The site on this four helix bundle protein from Mangrovibacterium posed a problem of mixed chemistry. Its helices presented greasy side chains and small serines and alanines among arginines, lysines and glutamates, so a binder had to cover nonpolar surface while accommodating charges of both signs. The structures here were computed, and every verdict on binding is a forecast drawn from a model of the interface, with nothing measured.

The target, possibly one domain of a longer protein, had this sequence: MTTPDQINFRNEMKIRLRTFVLDLLKMTEQIPYSQESKTLKAQLIRSGSSVYANYRAACRARSRNEFFAKLSIVVEEADETEMWLDLLILSEISNNDQTKRLHNESLEILKIMATARKNSN

The starting design was a minibinder of 71 residues: MENTLTEQARVLVEALDEFDPEDEPTLEKAIEITKKVADELGIEFEATEETIELVAEFFDVEEDEVEEALQ

Predicted complex (target, then binder):
């Protein structure tokens, strides 16, 4: 059963994840094309978009088990997103303040989602 | 040059907001909404392998189903 505080949290998280994903997309538009950057951008776009899409699916879950399963996907995709952002920075393909801010946000999102998943089981 | 995958992902993010979560829509309906949003944004919807993967993930269907539906 979803409480009013849980509803408020979920609505705020949807907005935060939507903003995160749209900012990610804007950042990837700034990366010059190369064979190396092409692969990293594609993986980041997929994993980052999946965080938002699967979180929305988790919020529509009709059971605790379904919520936990969908949120587990969110955690996996957030972890992957953090990795791709870290690799962009370490490889110097994109290591500006915008990318570093998004990397920090991905770490926060991962922590929040992992805690939410733990609390839902 | 703009990244086509970036534009396709933006379309899908926006389309997800128009998707009715209470209905279990057909994949055909999901593609219809996606193309509508793409048109509204002035972005051409392109069925690349990467885009098909995104569509499949966004609407929780298999990539083969997406490929078939786009034919």
């Amino acid at each position: 059963m979803t409480t009013p505080d849980q509803i408020n949290f979920r609505n705020e998280m949807k907005i935060r994840l939507r903003t995160f994903v749209l900012d990610l997309l804007k950042m990837t538009e700034q990366i010059p094309y190369s064979q190396e950057s092409k692969t990293l951008k594609a993986q980041l776009i997929r994993s980052g978009s999946s965080v938002y899409a699967n979180y929305r699916a988790a919020c529509r879950a009709r059971s605790r088990n379904e919520f936990f399963a969908k949120l587990s996907i969110v955690v996996e995709e957030a972890d992957e997103t953090e990795m791709w952002l870290d690799l962009l920075i370490l490889s110097e393909i994109s290591n500006n303040d915008q990318t570093k801010r998004l990397h920090n946000e991905s770490l926060e999102i991962l922590k929040i989602m992992a805690t939410a998943r733990k609390n839902s089981n | 040059m703009e990244n086509t995958l970036t534009e396709q992902a933006r379309v899908l993010v926006e389309a997800l907001d128009e998707f009715d979560p209470e209905d279990e829509p057909t994949l055909e309906k999901a593609i219809e909404i996606t193309k509508k949003v793409a048109d509204e944004l002035g972005i051409e919807f392109e069925a690349t392998e990467e885009t098909i993967e995104l569509v499949a993930e966004f609407f929780d269907v298999e990539e083969d189903e997406v490929e078939e539906a786009l034919q």

The binder's first helix lay across the target's L22, L25, I45 and Y52 and reached its R18 and R56. The binder's third helix met the target from R46 to A53. Each variant carried one mutation and was compared with the parent, the best design up to that point, which at first was the starting design.

The first variant, L54→F, replaced a leucine in the binder's third helix that rested against the target's R46. It was a poorer predicted binder than the parent. The phenylalanine still lay against R46, while the binder's T6 lost its hydrogen bond to the target's T28. An arginine has a nonpolar stem that a leucine can cover, and the larger, flatter ring may have fitted there less well.

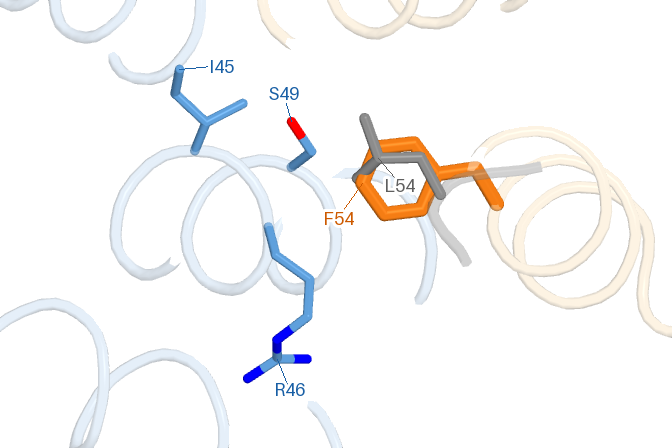
L54→F is shown with the old side chain in gray, the new one in orange and the target's I45, R46 and S49 in blue. Each close-up shows one of several predicted models, with close polar atoms joined by dashes; the description keeps to bonds found in a majority of the models.

L54→H put histidine in place of the same leucine beside the target's R46. This was predicted to diminish binding greatly. The modelled binder had no reliable placement, so its contacts could not be read. A polar ring was plausibly a worse cover for the arginine's stem than either hydrocarbon side chain.

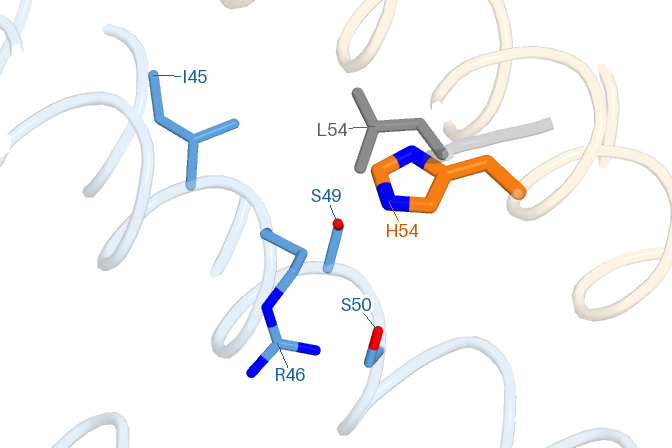
L54→H is drawn with the target's I45, R46, S49 and S50.

One turn along the helix, F58→K exchanged a phenylalanine that covered the target's S49 and A53. The mutation was predicted to destabilize the complex severely, and no trustworthy arrangement of the two proteins emerged. Such small target residues leave room for a broad nonpolar group. Lysine probably filled that room poorly and brought a charge that was costly to bury.

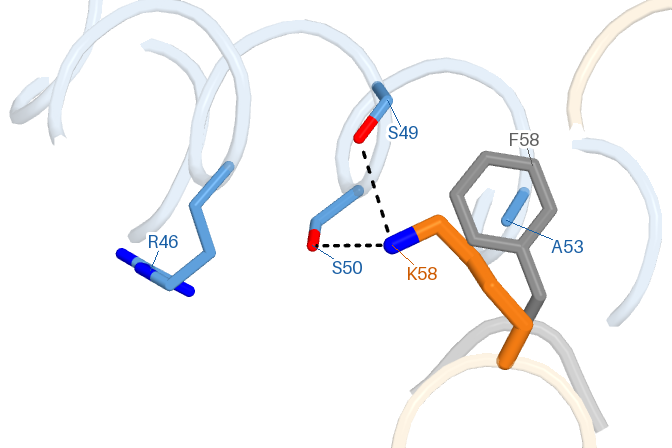
F58→K appears alongside the target's R46, S49, S50 and A53.

In the binder's first helix, L16→Y altered a leucine that touched the target's Y52, A53 and R56 and hydrogen bonded to R56 through its backbone. Predicted binding was essentially unchanged, and the parent was retained. The tyrosine stayed against R56 and formed a hydrogen bond to the target's R60, but gave up the leucine's other contacts. The new polar interaction may have roughly paid for the lost packing.

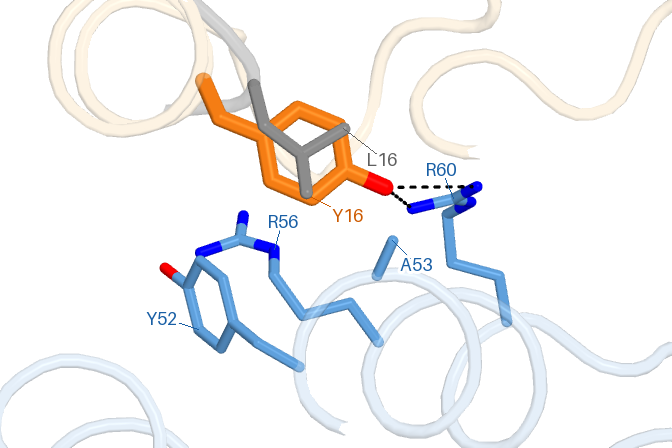
L16→Y is shown near the target's Y52, A53, R56 and R60.

L54→E placed an acid where the binder's leucine had lain against the target's R46. The result was a much poorer predicted binder, whose position on the target was uncertain. Glutamate might have been expected to pair with arginine. Taken with the phenylalanine and histidine results, however, this suggested that the position needed a nonpolar side chain of leucine's shape more than an opposite charge.

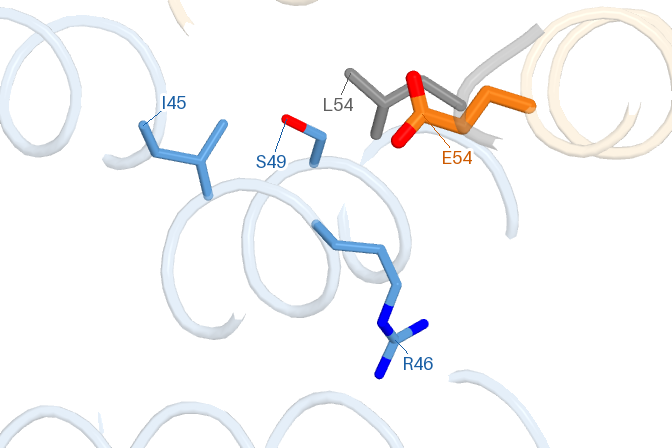
L54→E is drawn with the target's I45, R46 and S49.

E2→Y changed a loop residue at the binder's N-terminus that had no persistent contact with the target. It was predicted neither to boost nor to diminish binding appreciably, and was not kept. The tyrosine nevertheless lay against the target's P32, Y33, K38 and K41, with hydrogen bonds to S37, K41 and the backbone of I31. These contacts did not explain the flat result, although pinning down a mobile chain end may cost as much as it gains.

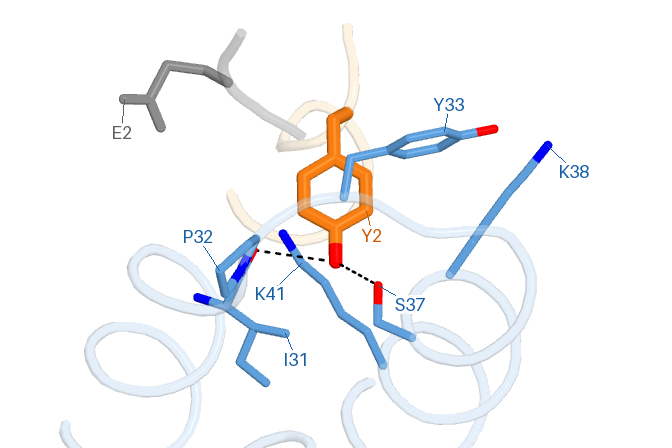
E2→Y is shown with the old binder laid onto the new pose, among the target's I31, P32, Y33, S37, K38 and K41.

E14→D shortened an acid in the binder's first helix that formed a salt bridge with the target's R18. The variant was predicted to diminish binding. Aspartate kept the bridge; elsewhere the binder's V13 lost touch with the target's V21, and its E57 gained a hydrogen bond to the target's N54. These shifts offered no clear cause, but aspartate's shorter reach and weaker preference for helices could both have contributed.

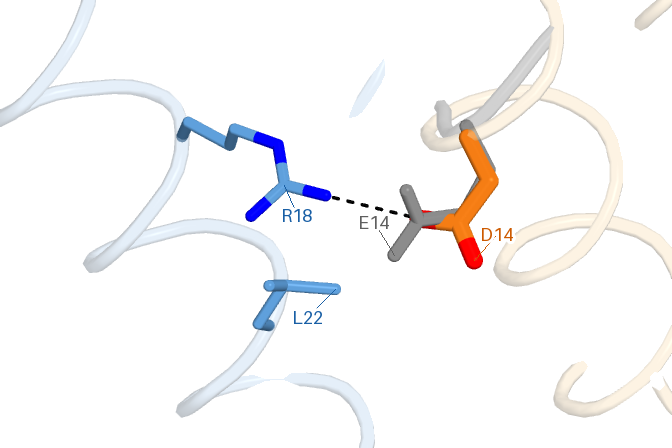
E14→D is drawn beside the target's R18 and L22.

T6→K replaced a binder threonine that touched the target's L25 and E29 and hydrogen bonded to its T28. The complex was predicted to be destabilized. Lysine still lay against L25 and E29, but neither bonded to T28 nor formed a salt bridge with E29. Farther away, the binder's E57 lost its bridge to the target's R46, while its E2 and E24 gained bridges to the target's K41 and R62. A long side chain here may have nudged the binder into a less favorable seat.

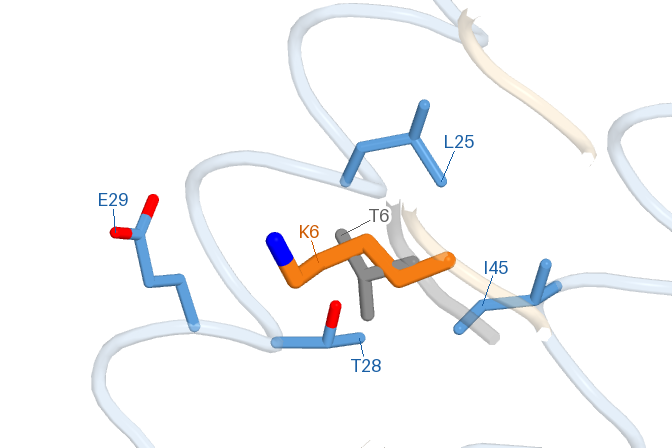
T6→K is shown with the target's L25, T28, E29 and I45.

A9→I enlarged an alanine in the binder's first helix that touched only the target's L25. This was predicted to boost binding greatly, and the variant became the parent. Isoleucine kept L25 and also reached the target's I45 and S49, apparently filling a hollow between two target helices. The binder's R10 now met L25, its V13 met the target's R18, and its E50 formed a salt bridge with the target's R46. The binder's T6 and D17 lost their hydrogen bonds to the target's T28 and Y52, and V13 left the target's V21, so the better nonpolar fit seemed to outweigh those losses.

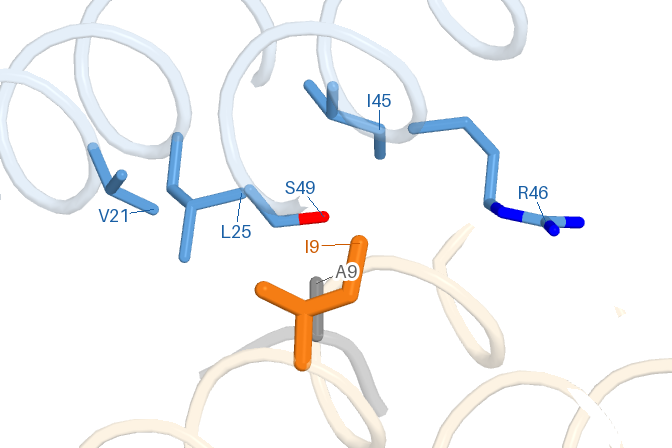
A9→I is drawn among the target's V21, L25, I45, R46 and S49.

I9→W then substituted tryptophan for the isoleucine that spanned the target's L25, I45 and S49. Against the new parent, it was a far poorer predicted binder. It could not be placed on the target with any certainty. The likely reading was a hollow of limited size, underfilled by alanine and too tight for a rigid double ring.

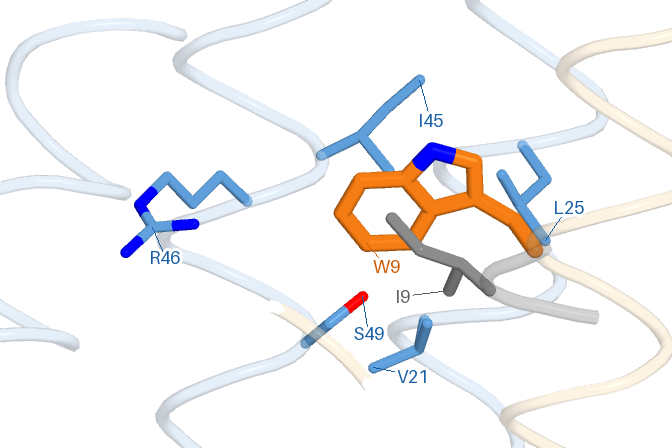
I9→W is shown among the target's V21, L25, I45, R46 and S49.

E50→K reversed the charge of the third-helix residue that paired with the target's R46 in this parent. A large drop in binding was predicted. The lysine found no lasting partner on the target, and the binder's E57 gained only some packing against the target's N54. Besides removing a salt bridge, the mutation put a positive charge near the arginine, which probably repelled it.

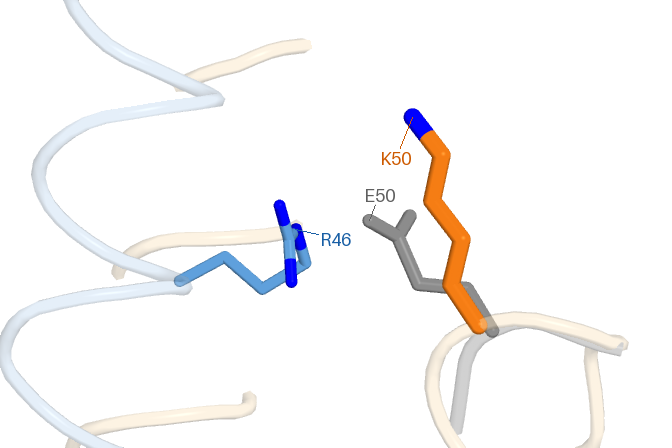
E50→K is drawn with the target's R46.

F58→L swapped the binder's ring over the target's S49 and A53 for a smaller nonpolar side chain. It was predicted to destabilize the complex markedly. Leucine touched the same residues, yet the binder's first helix loosened, with L5, T6 and V13 losing the target's I45, E29 and R18, respectively. Since both lysine and leucine fared badly here, the ring's bulk and shape seemed to help seat the whole binder.

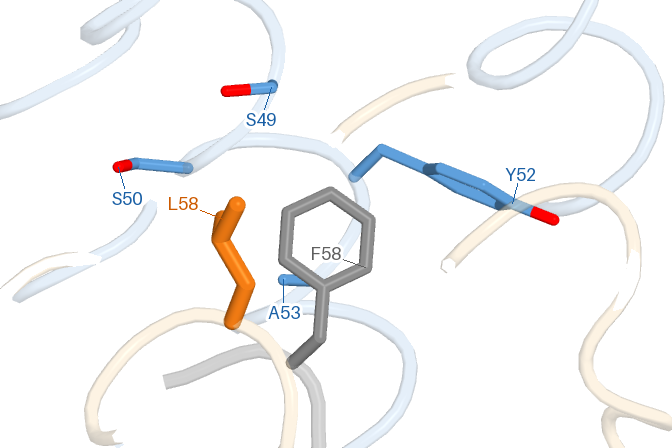
F58→L appears with the target's S49, S50, Y52 and A53.

N3→K changed an asparagine in the binder's N-terminal loop that hydrogen bonded to the target's K41. The variant was about as good a predicted binder as the parent, which stayed in place. Lysine made no sustained target contact, suggesting that this exposed hydrogen bond had been worth little. The target's R46 also switched partners from the binder's E50 to its E57, so either acid seemed able to serve.

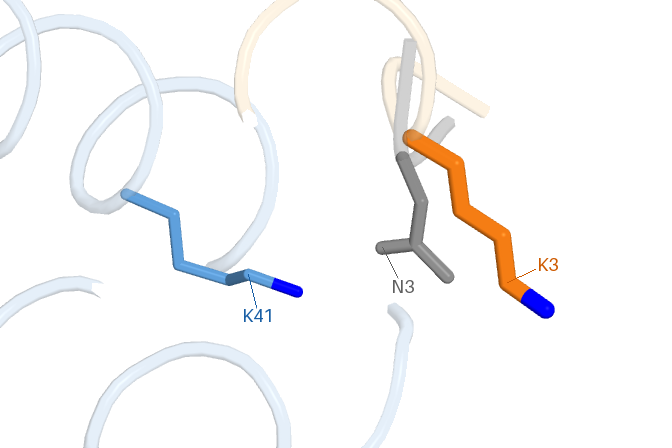
N3→K is shown near the target's K41.

E57→S trimmed a binder glutamate that lay against the target's S50 and hydrogen bonded to S50 and N54, though it also sat near the like-charged E77 of the target. Binding was predicted to diminish sharply. Serine held no stable contact, and at the other end of the interface the binder's T6 and I9 lost the target's L25, with T6 also losing the target's E29. Any relief from repulsion was apparently small beside the loss of this anchor.

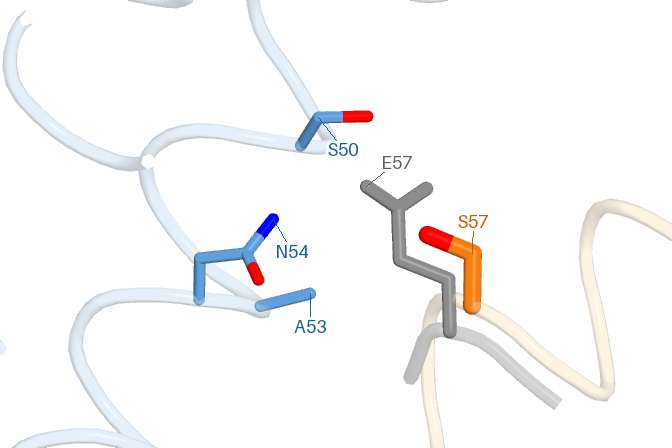
E57→S is drawn with the target's S50, A53 and N54.

E57→D kept the charge but shortened the side chain that engaged the target's S50 and N54. It too was a much poorer predicted binder. Aspartate retained the hydrogen bonds but no longer lay against S50, and the binder's V13 lost the target's L22. Glutamate's extra methylene probably supplied packing and let the bonds form without pulling the binder out of position.

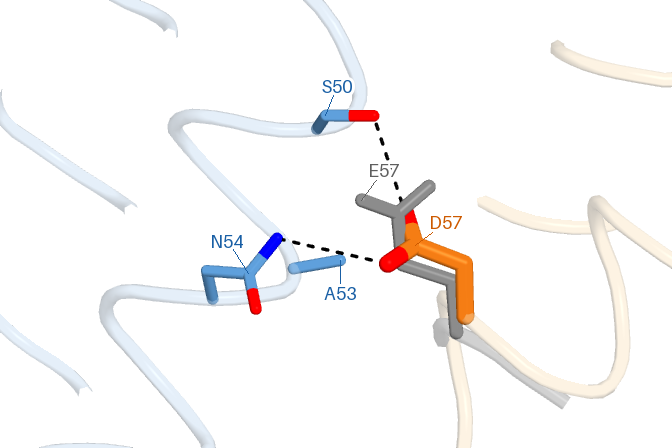
E57→D is shown with the target's S50, A53 and N54.

P21→D replaced a proline at the end of the binder's first helix that only grazed the target's K14 and R60. The mutation was predicted to stabilize the complex, and this variant became the parent. The aspartate itself made no persistent target contact. Instead the binder's neighboring D20 settled against the target's R56 and formed salt bridges with R56 and R60, while the binder's V13, L16 and D17 gave up contacts with the target's L22, R56 and R18, respectively. Removing proline may have freed the backbone to present D20, and added negative charge may have suited this basic patch.

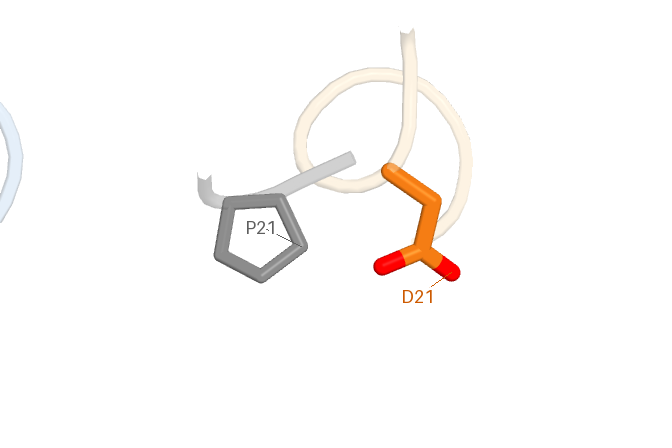
P21→D is shown with the old binder laid onto the new pose and no target residue close enough to draw.

E57→F replaced the binder's glutamate that, in this parent, formed a salt bridge with the target's R46 as well as engaging its S50 and N54. The mutation was predicted to diminish binding, and the parent was kept. Phenylalanine lay against S50 but could make neither the bridge nor the hydrogen bonds; elsewhere the binder's D20 gained a bridge to the target's K14. Together with serine and aspartate, this suggested that the position needed both length and a polar tip.

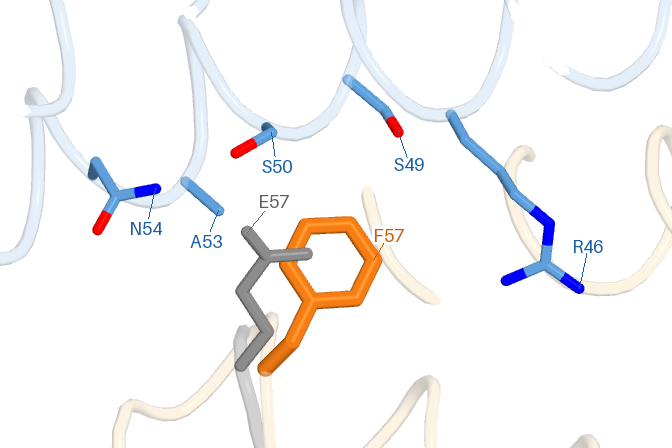
E57→F is drawn with the target's R46, S49, S50, A53 and N54.

The best design carried A9→I and P21→D. It was a far better predicted binder than the starting design, and its interface was modelled with confidence. Its sequence was: MENTLTEQIRVLVEALDEFDDEDEPTLEKAIEITKKVADELGIEFEATEETIELVAEFFDVEEDEVEEALQ

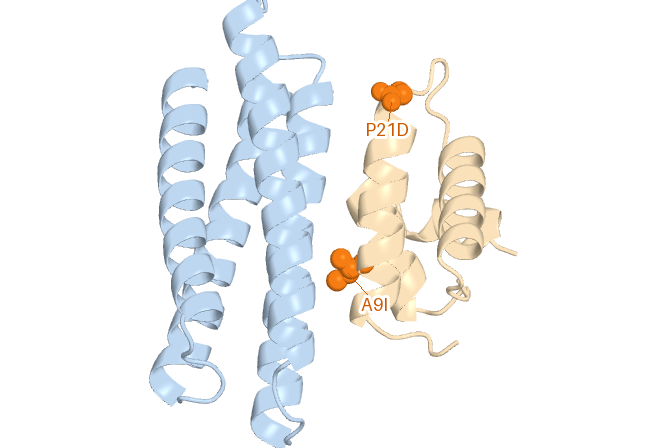
The whole final complex is shown with the target in pale blue, the binder in pale orange and the side chains that differ from the start as orange spheres.

Overall, the predictions favored a closely fitted nonpolar core. Binder position 9 did best with isoleucine between the target's L25, I45 and S49, position 58 with phenylalanine over the target's S49 and A53, and position 54 with leucine against the target's R46. The binder's L5 and V13 extended this surface but were never varied. Position 16 accepted leucine or tyrosine, and position 6 preferred threonine to lysine.

Around that core, the predictions favored acids facing the target's arginines. These were glutamate at binder position 57, long enough to lie against the target's S50 and bond to its S50 and N54, glutamate at 50 near the target's R46, and glutamate over aspartate at 14. Aspartate in place of proline at 21 was also favored, with the binder's D17 meeting the target's R56 and its D20 meeting R56 and R60. The changes to avoid were an oversized ring at 9, polar or charged groups at 54, lysine at 50 or 58, and shorter side chains at 57 or 58. Extra contacts from the binder's N-terminal loop brought no predicted benefit.